The binder covered a patch of helices and a connecting loop on its target, a conserved domain protein from Clostridium. This surface offered an exposed leucine, accessible backbone groups and several charged side chains, most of them positive.

Target sequence: MKNKLKKLRLQFGLTQGELAQKLKVARPTISNIEREIYTPSGSLMIRIANFFGKPAEQIFFEDSVMQEEQKII

The binder was a nanobody, which started as: QVQLVESGGALVQPGGSLRLSCAASGFTFGNVLMRWYRQAPGKEREWVAGIHLEEGIPSYEDSVEGRFTISRDDARNTVYLQMNSLKPEDTAVYYCTKGDDDDDGGPKNAYWGQGTQVTVSS

A model of the two together, with the target as the first chain:
């Protein structure tokens, strides 16, 4: 799942481990989300959104959103 | 092997400026989070600033924002901390750190330099 988690985290001055601690998840969970290998649960997406004070849809994007950027001829 | 060498620490008067350098080797500048920490006598180490070497995103602790600027020179594999409007409370040993895969620039999971002394005194 495409996301802006890494950019937001860095803007907040946080390491992956620090963000993981604040979200009460393991650091590999943050790493795998940022690498787009893991799709967070709906509850985890909400917790991330609340932590950064942003709507979840501004942080996480479905693959169908990326299809709209694949040039329509 | 990772090596970090800080330099540029000095004695300066309040209101003065210094530029700290962190010469880095043993890794490729890229997906790496680098930070500056400082430790004043009798205090715990505190985070000062960070920069992600690939994304170029800087961040700062509140008390230094607007006075300190973190930057990098990829050609020299060096990270800088420009410190302006220095105050006596900025007196500390300043440490450069490298996280693993932007993983943790925190004090327990980072590579550390030896530090450089900054003293702000009239």
């Amino acid at each position: 799942m495409k996301n802006k988690l890494k950019k937001l985290r860095l803007q907040f001055g946080l390491t992956q481990g620090e963000l993981a601690q604040k979200l009460k998840v393991a650091r590999p969970t943050i790493s795998n989300i940022e690498r787009e290998i893991y799709t967070p649960s709906g509850s985890l997406m909400i917790r991330i959104a609340n932590f950064f004070g942003k709507p979840a849809e501004q942080i996480f994007f479905e693959d169908s959103v990326m299809q709209e950027e694949q040039k329509i001829i | 092997q990772v090596q970090l060498v800080e330099s540029g620490g000095a004695l300066v008067q309040p209101g003065g400026s210094l530029r700290l350098s962190c010469a880095a080797s043993g890794f490729t500048f890229g997906n790496v989070l680098m930070r500056w920490y400082r430790q004043a006598p009798g205090k715990e180490r505190e985070w000062v600033a960070g920069i992600h070497l690939e994304e170029g995103i800087p961040s700062y602790e509140d008390s230094v924002e607007g006075r300190f600027t973190i930057s990098r020179d990829d050609a020299r594999n060096t990270v800088y901390l420009q410190m302006n409007s220095l105050k006596p409370e900025d007196t500390a040993v300043y440490y450069c750190t490298k996280g693993d895969d932007d993983d943790d620039g925190g004090p327990k999971n980072a590579y550390w330099g030896q530090g450089t002394q900054v003293t702000v005194s009239s």

All structures and binding changes described here were a computational model's predictions, not laboratory observations. Residues are numbered sequentially along each chain, rather than by an antibody scheme.

Of the nanobody's three binding loops, CDR1 initially reached target K6, G13, T15 and E18, CDR2 lay around target L10, and the acidic CDR3 met target T15, G17 and R27. A script made each candidate from the best design so far, called the incumbent. Substitutions always refer to the binder.

## Candidate 1: G105D+P107S

In CDR3, G105 had grazed target T15, while P107 had no lasting contact. Relative to the starting design, G105D+P107S was predicted to bind far worse. The binder could not be placed reliably, leaving no contacts to interpret. Glycine permits unusual backbone angles and proline restricts them, so replacing both may have altered the loop's shape.

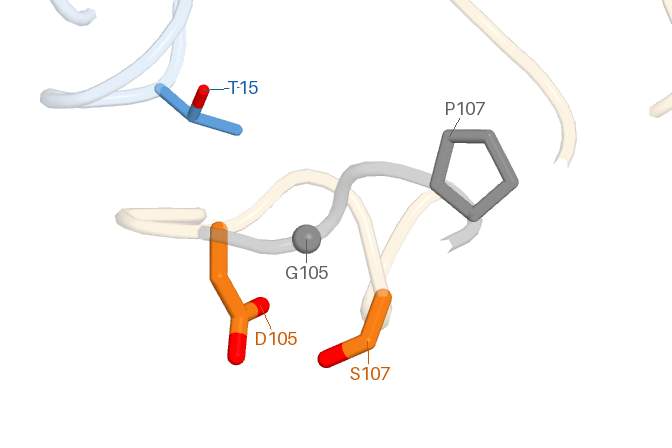
G105D+P107S near target T15, with old side chains in gray, new ones in orange and target residues in blue. Throughout, dashed lines are the polar contacts of just the one model drawn; a bond that most other predictions lack is treated as absent in the text.

## Candidate 2: I57V+D102N

I57 in CDR2 had rested against target K7, L10 and Q11, and D102 in CDR3 had brushed target Q16. The bottom line on I57V+D102N was poorer predicted binding. Valine, one carbon smaller, retained only target L10, while N102 made a backbone hydrogen bond to target R27. Either reduced packing or the loss of a negative charge could have been responsible.

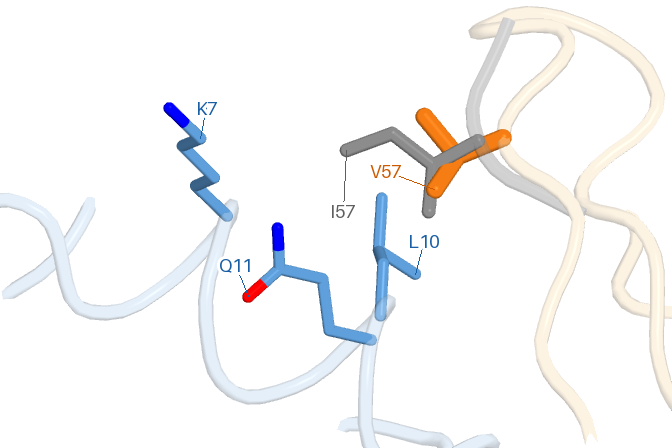
I57V beside target K7, L10 and Q11.

## Candidate 3: D100P+P107D

Neither D100 nor P107, both in CDR3, had touched the target consistently. Under D100P+P107D, predicted affinity rose sharply, and this candidate became the incumbent.

P100 only skimmed target T15, and D107 had no steady partner. The gains lay elsewhere: binder L33 met target G13, binder S59 hydrogen-bonded to the backbone of target L10, and binder D102 settled against target Q16. Exchanging the proline and aspartate may have shaped the loop for a better fit without changing its net charge, although neither substitution could be credited alone.

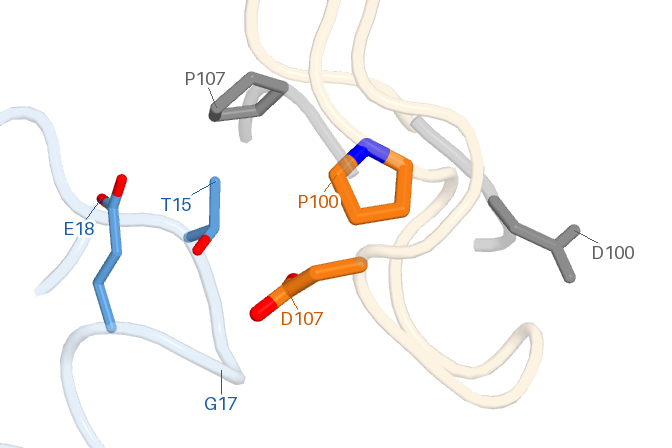
D100P+P107D with target T15, G17 and E18.

## Candidate 4: I57V+G105D

In the new incumbent, I57 still lay across target K7, L10 and Q11, and G105 just reached target R27. With I57V+G105D, the modelled binder appeared to hold the target much less tightly. V57 now touched target Q11 and F12, and D105 made only glancing contact with target Q16 and R27. Both valine candidates had lost the contact with target K7, suggesting that isoleucine's extra carbon helped seat CDR2.

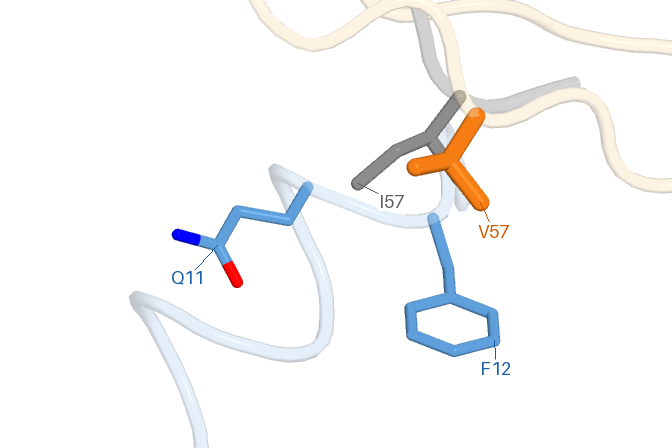
I57V near target Q11 and F12, with the old binder superimposed on the new pose.

## Candidate 5: P58I+P100D

P58 in CDR2 had lightly touched target L10, as P100 had target T15. Compared with the incumbent, P58I+P100D was expected to bind far worse. Neither new residue kept a stable contact, although binder L33 gained one with target L10. Such faint lost contacts hardly explained the drop. Removing two prolines may instead have loosened both loops.

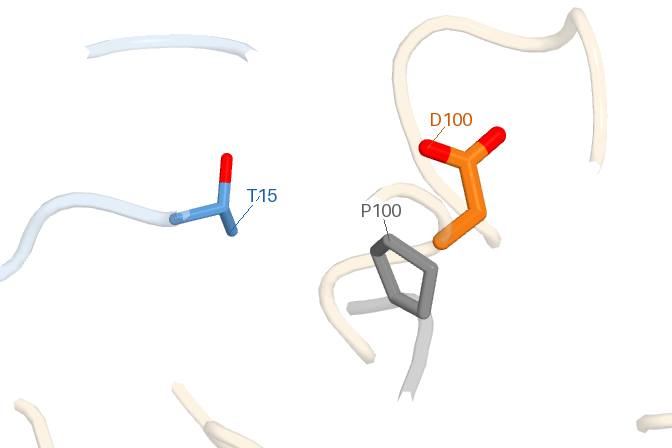
P100D beside target T15.

## Candidate 6: G30K+G105D

G30 in CDR1 had no regular partner, and G105 had grazed target R27. The verdict on G30K+G105D was improved predicted binding, and both substitutions joined D100P+P107D in the incumbent.

D105 formed a salt bridge, a close pairing of opposite charges, with target R27, while K30 made no steady contact. The bridge was a plausible explanation, but an indirect contribution from K30 could not be excluded. G105D had also appeared in two losing candidates, so its value probably depended on the accompanying residues.

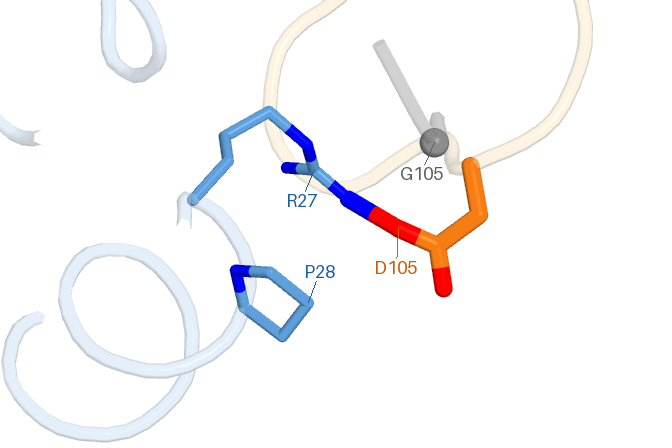
G105D with target R27 and P28.

## Candidate 7: L33I+S59R

L33 in CDR1 had rested on target L14 and T15. S59 in CDR2 had hydrogen-bonded to the backbone of target L10 and touched Q11. Under L33I+S59R, computed affinity fell steeply.

I33 touched target L10, G13, L14 and T15, and R59 bonded to the backbone of target Q11 and F12. Binder D104 gained salt bridges with target R27 and R35 and a hydrogen bond to S31. However, the binder's framework residue W47 left target G13, and binder E55 lost its bridge to target K6. The long arginine or the differently branched isoleucine may have shifted the binder, costing more than the new contacts repaid.

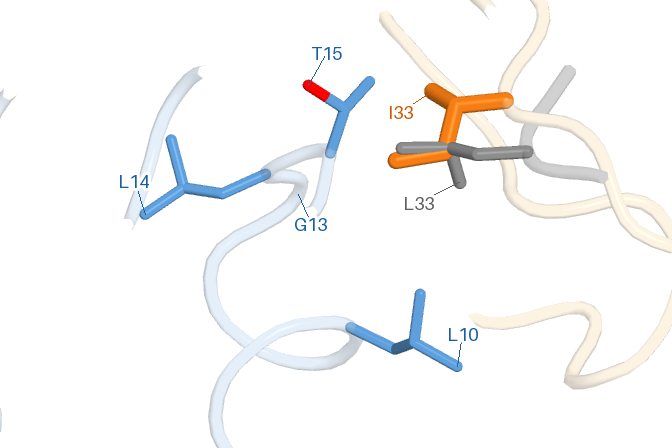
L33I among target L10, G13, L14 and T15.

## Candidate 8: H52Y+D105F

H52 in CDR2 had leaned on target L10, and D105 had paired with target R27. With H52Y+D105F, the binder was predicted to attach far less tightly. No dependable pose emerged. Phenylalanine could not preserve the salt bridge, and the larger tyrosine may have crowded target L10.

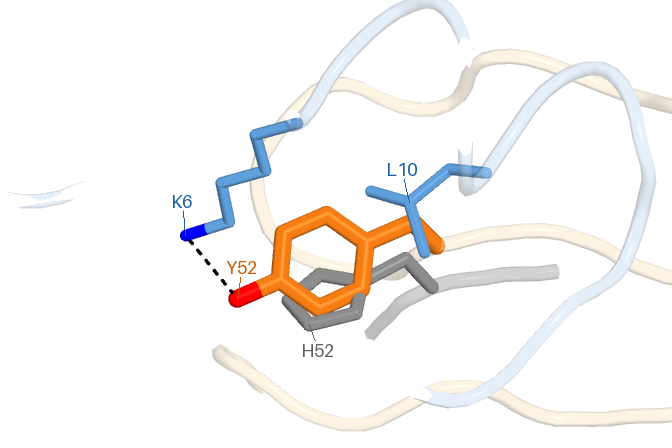
H52Y near target K6 and L10.

## Candidate 9: I57L+S59R

I57 had spanned target K7, L10 and Q11, while S59 had bonded to the backbone of that leucine. Relative to the incumbent, I57L+S59R was computed to bind far worse.

L57 kept only target Q11, and R59 again bonded to the backbone of target Q11 and F12. Binder D104 bridged to target R27 and R35, but binder K108 approached the like-charged target R27. Binder W47 and E55 lost the same contacts as in candidate 7, which pointed to the shared S59R without isolating it.

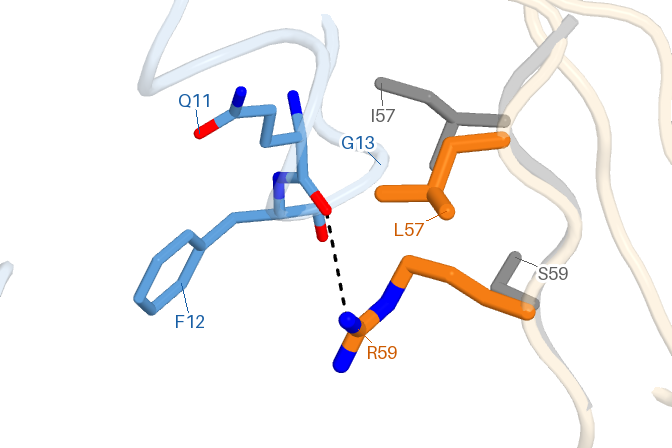
I57L+S59R near target Q11, F12 and G13, with the old binder superimposed on the new pose.

## Candidate 10: R35Y+D104G

The binder's R35, in CDR1, had hydrogen-bonded to the backbone of target G13 and formed a salt bridge with target E18. D104 had only brushed target R27. The bottom line on R35Y+D104G was much poorer predicted binding. The complex could not be modelled with confidence. Tyrosine lacks arginine's positive charge, so an anchor was probably lost, and glycine may also have slackened CDR3.

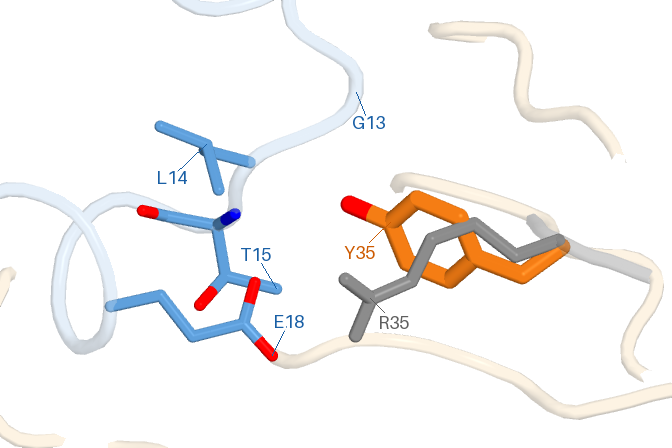
R35Y overlaid on the incumbent's pose, with target G13, L14, T15 and E18.

## Candidate 11: R35N+D102Y

Binder R35 had held target G13 and E18. D102 by now formed salt bridges with target K6 and R9 and touched Q16, though it lay near the target's negative E34. Under R35N+D102Y, expected affinity dropped a long way. There was no trustworthy pose to inspect, but both substitutions removed charges used in salt bridges, and asparagine was probably too short to stand in for arginine.

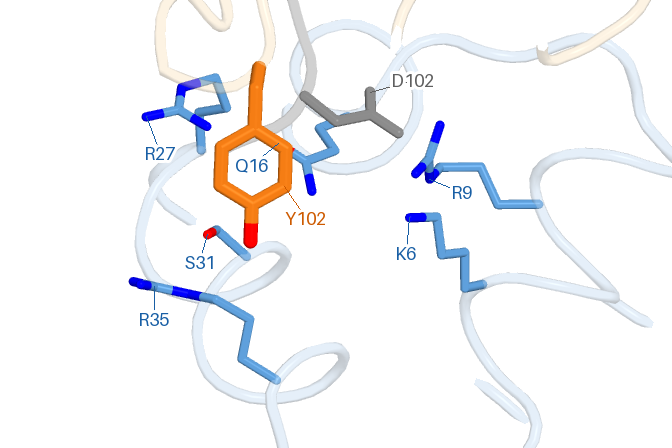
D102Y overlaid on the incumbent's pose, with target K6, R9, Q16, R27, S31 and R35.

## Candidate 12: G99L+D103L

In CDR3, G99 had skimmed target T15. D103 had hydrogen-bonded to target Q16 and S31 and rested against the target's R35, close to E34. With G99L+D103L, the modelled binder appeared to grip far less tightly. Its placement was uncertain. A leucine side chain cannot hydrogen-bond to this polar patch, and the leucine replacing glycine may have lacked room.

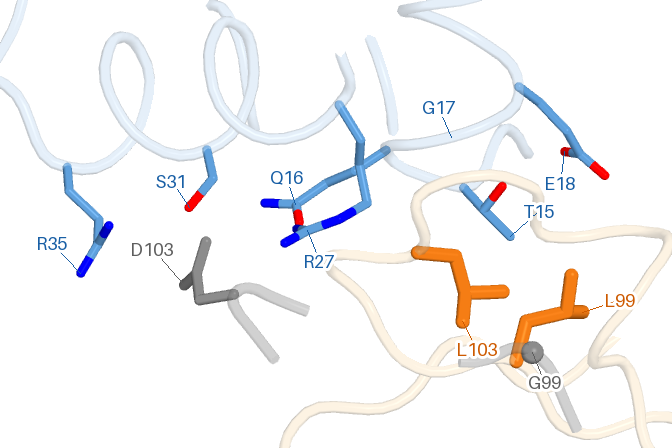
G99L+D103L overlaid on the incumbent's pose, with target residues including T15, Q16, S31 and R35.

## Candidate 13: P58I+P100D

This pair returned on an incumbent that now carried G30K+G105D. P58 had grazed target L10 and Q11, and P100 target T15. Against that incumbent, P58I+P100D was predicted to bind far worse. I58 had no steady contact, binder L33 picked up target L10, and D100 formed a salt bridge with target R27. An attractive charge pair apparently could not make up for the backbone restraint of one or both prolines.

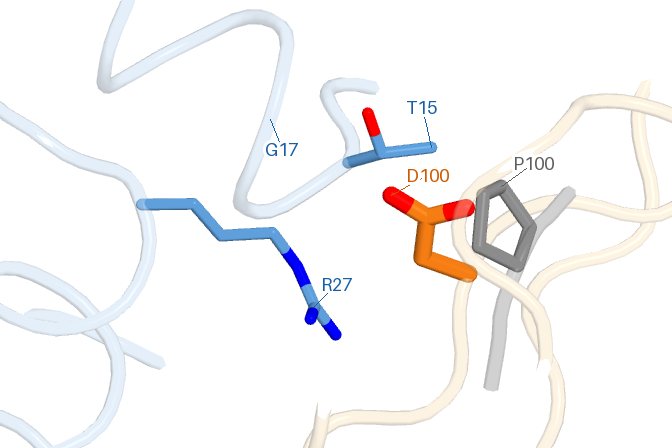
P100D with target T15, G17 and R27.

## Candidate 14: L33M+H52M

L33 had covered target L14 and T15, and H52 had pressed against target L10. The verdict on L33M+H52M was much weaker computed binding. No reliable arrangement of the two proteins was found. Methionine is hydrophobic but flexible, so these sites may have needed the more definite shapes of a branched side chain and a ring.

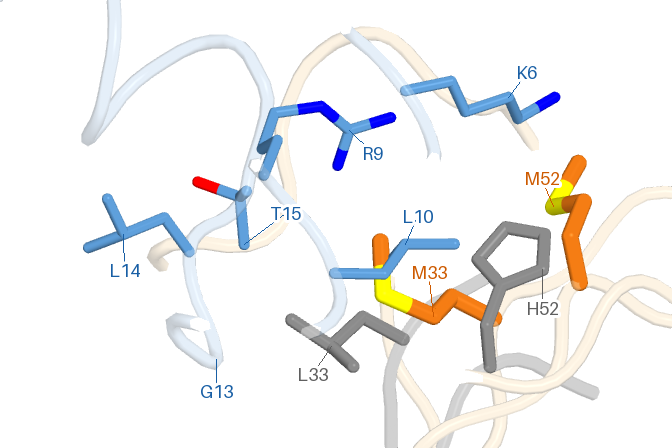
L33M+H52M with target K6, R9, L10, G13, L14 and T15.

## Candidate 15: H52M+P58N

Within CDR2, H52 had sat against target L10, and P58 had lightly touched target L10 and Q11. Under H52M+P58N, predicted affinity went down greatly.

M52 still reached target L10, but N58 had no lasting partner. Binder L33, W47 and D104 gained contacts with target L10, F12 and R27, respectively, while binder E55 left target L10 and binder D105 lost its salt bridge. Changes as distant as CDR3 suggested that the whole binder had settled differently.

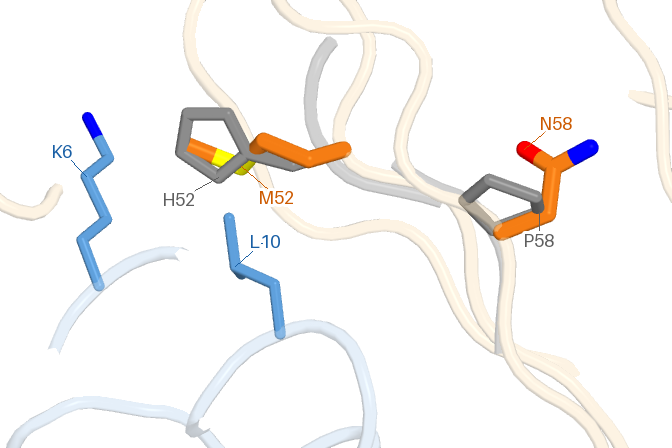
H52M+P58N near target K6 and L10.

## Candidate 16: R35S+H52I

Binder R35 had engaged target G13 and E18, and H52 had contacted target L10. With R35S+H52I, the binder was expected to hold on much less tightly. It could not be positioned with confidence. Serine offers neither arginine's reach nor its charge, a likely cost, although isoleucine may also have fitted poorly in place of the flat histidine.

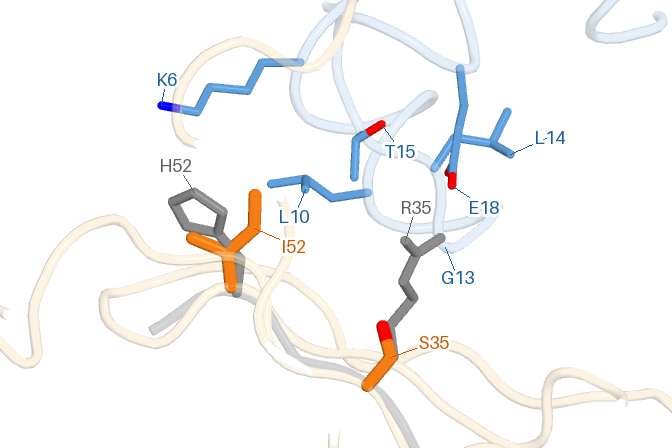
R35S+H52I overlaid on the incumbent's pose, with target K6, L10, G13, L14, T15 and E18.

## Candidate 17: P58Y+D102Q

P58 had brushed target L10 and Q11, while D102 had bridged target K6 and R9 and rested on Q16. Relative to the incumbent, P58Y+D102Q was modelled as binding far worse. Y58 found no stable contact, Q102 merely grazed target Q16, and binder D103 lost its hydrogen bonds to target Q16 and S31. The salt bridges of D102 may have held its neighbour in place, though losing the proline could also have mattered.

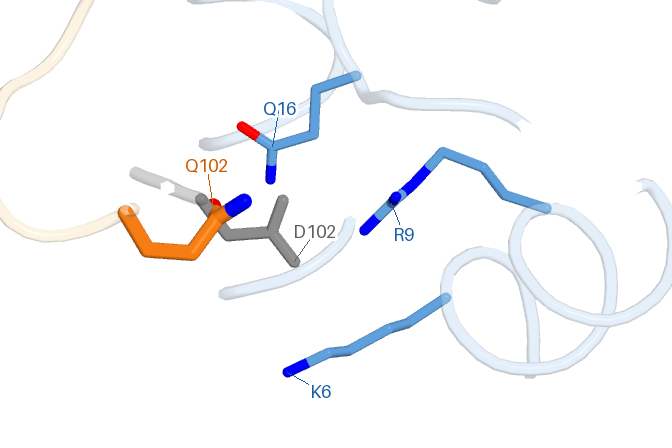
D102Q beside target K6, R9 and Q16.

## Candidate 18: P100D+D107P

These substitutions reversed candidate 3 while retaining G30K+G105D. P100 had just reached target T15, and D107 had no consistent contact. The bottom line on P100D+D107P was far poorer predicted binding. No credible pose remained, supporting the idea that this pair of positions acted through the shape of CDR3.

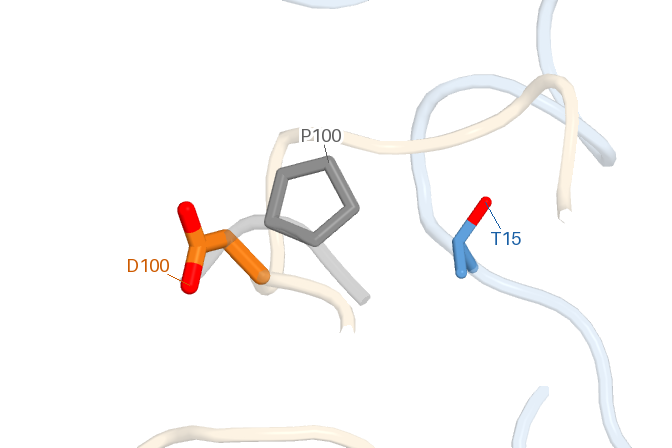
P100D overlaid on the incumbent's pose, beside target T15.

## Candidate 19: L33Y+D102T

L33 had lain against target L14 and T15, and D102 had paired with target K6 and R9. Under L33Y+D102T, computed affinity fell sharply. The pose was too uncertain to yield contacts. Tyrosine may have been too bulky beside the target's loop, and neutral threonine could not sustain the salt bridges.

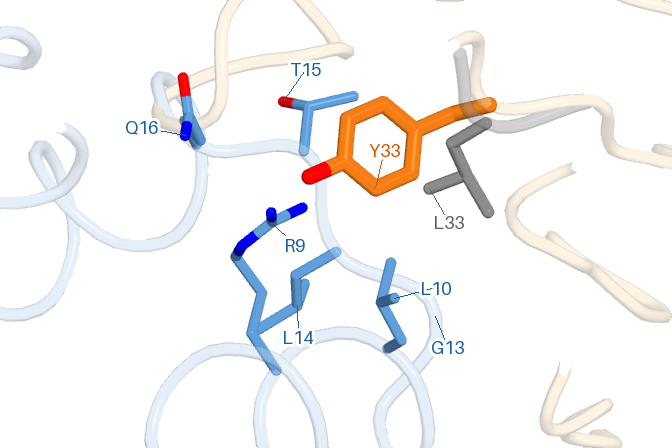
L33Y overlaid on the incumbent's pose, with target R9, L10, G13, L14, T15 and Q16.

## The final design and what the target favored

The best design was candidate 6, carrying G30K+D100P+G105D+P107D. It was predicted to bind far better than the starting nanobody, with a confidently modelled interface.

Final sequence: QVQLVESGGALVQPGGSLRLSCAASGFTFKNVLMRWYRQAPGKEREWVAGIHLEEGIPSYEDSVEGRFTISRDDARNTVYLQMNSLKPEDTAVYYCTKGPDDDDDGDKNAYWGQGTQVTVSS

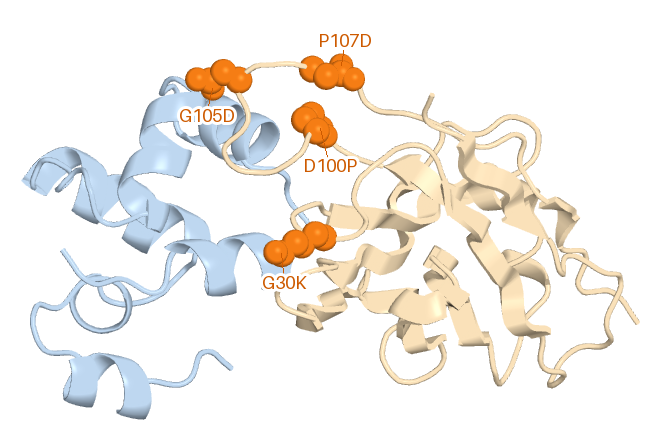
The whole final complex, with the target in pale blue, the binder in pale orange and the side chains of G30K+D100P+G105D+P107D as orange spheres.

Because substitutions always came in pairs, preferences at single positions remained inferences. Around target L10, the predictions favored close packing by the binder's H52 ring and branched I57, a small hydrogen-bonding residue at S59, and acidic E55 facing target K6. Along the target's loop, they favored hydrophobic binder L33 and W47, with the binder's long, positive R35 reaching target G13 and E18.

In CDR3, the predictions favored aspartates: D102 for target K6 and R9, D103 for target Q16 and S31, and D105 for target R27. They also favored binder P58 and the P100 and D107 pairing, probably for loop shape, since these residues scarcely touched the target. The changes to avoid were those that recurred in losing candidates: removing those prolines, neutralizing salt-bridging residues, reshaping the side chains at binder positions 33, 52 and 57, and placing arginine at 59, even when new contacts appeared in return.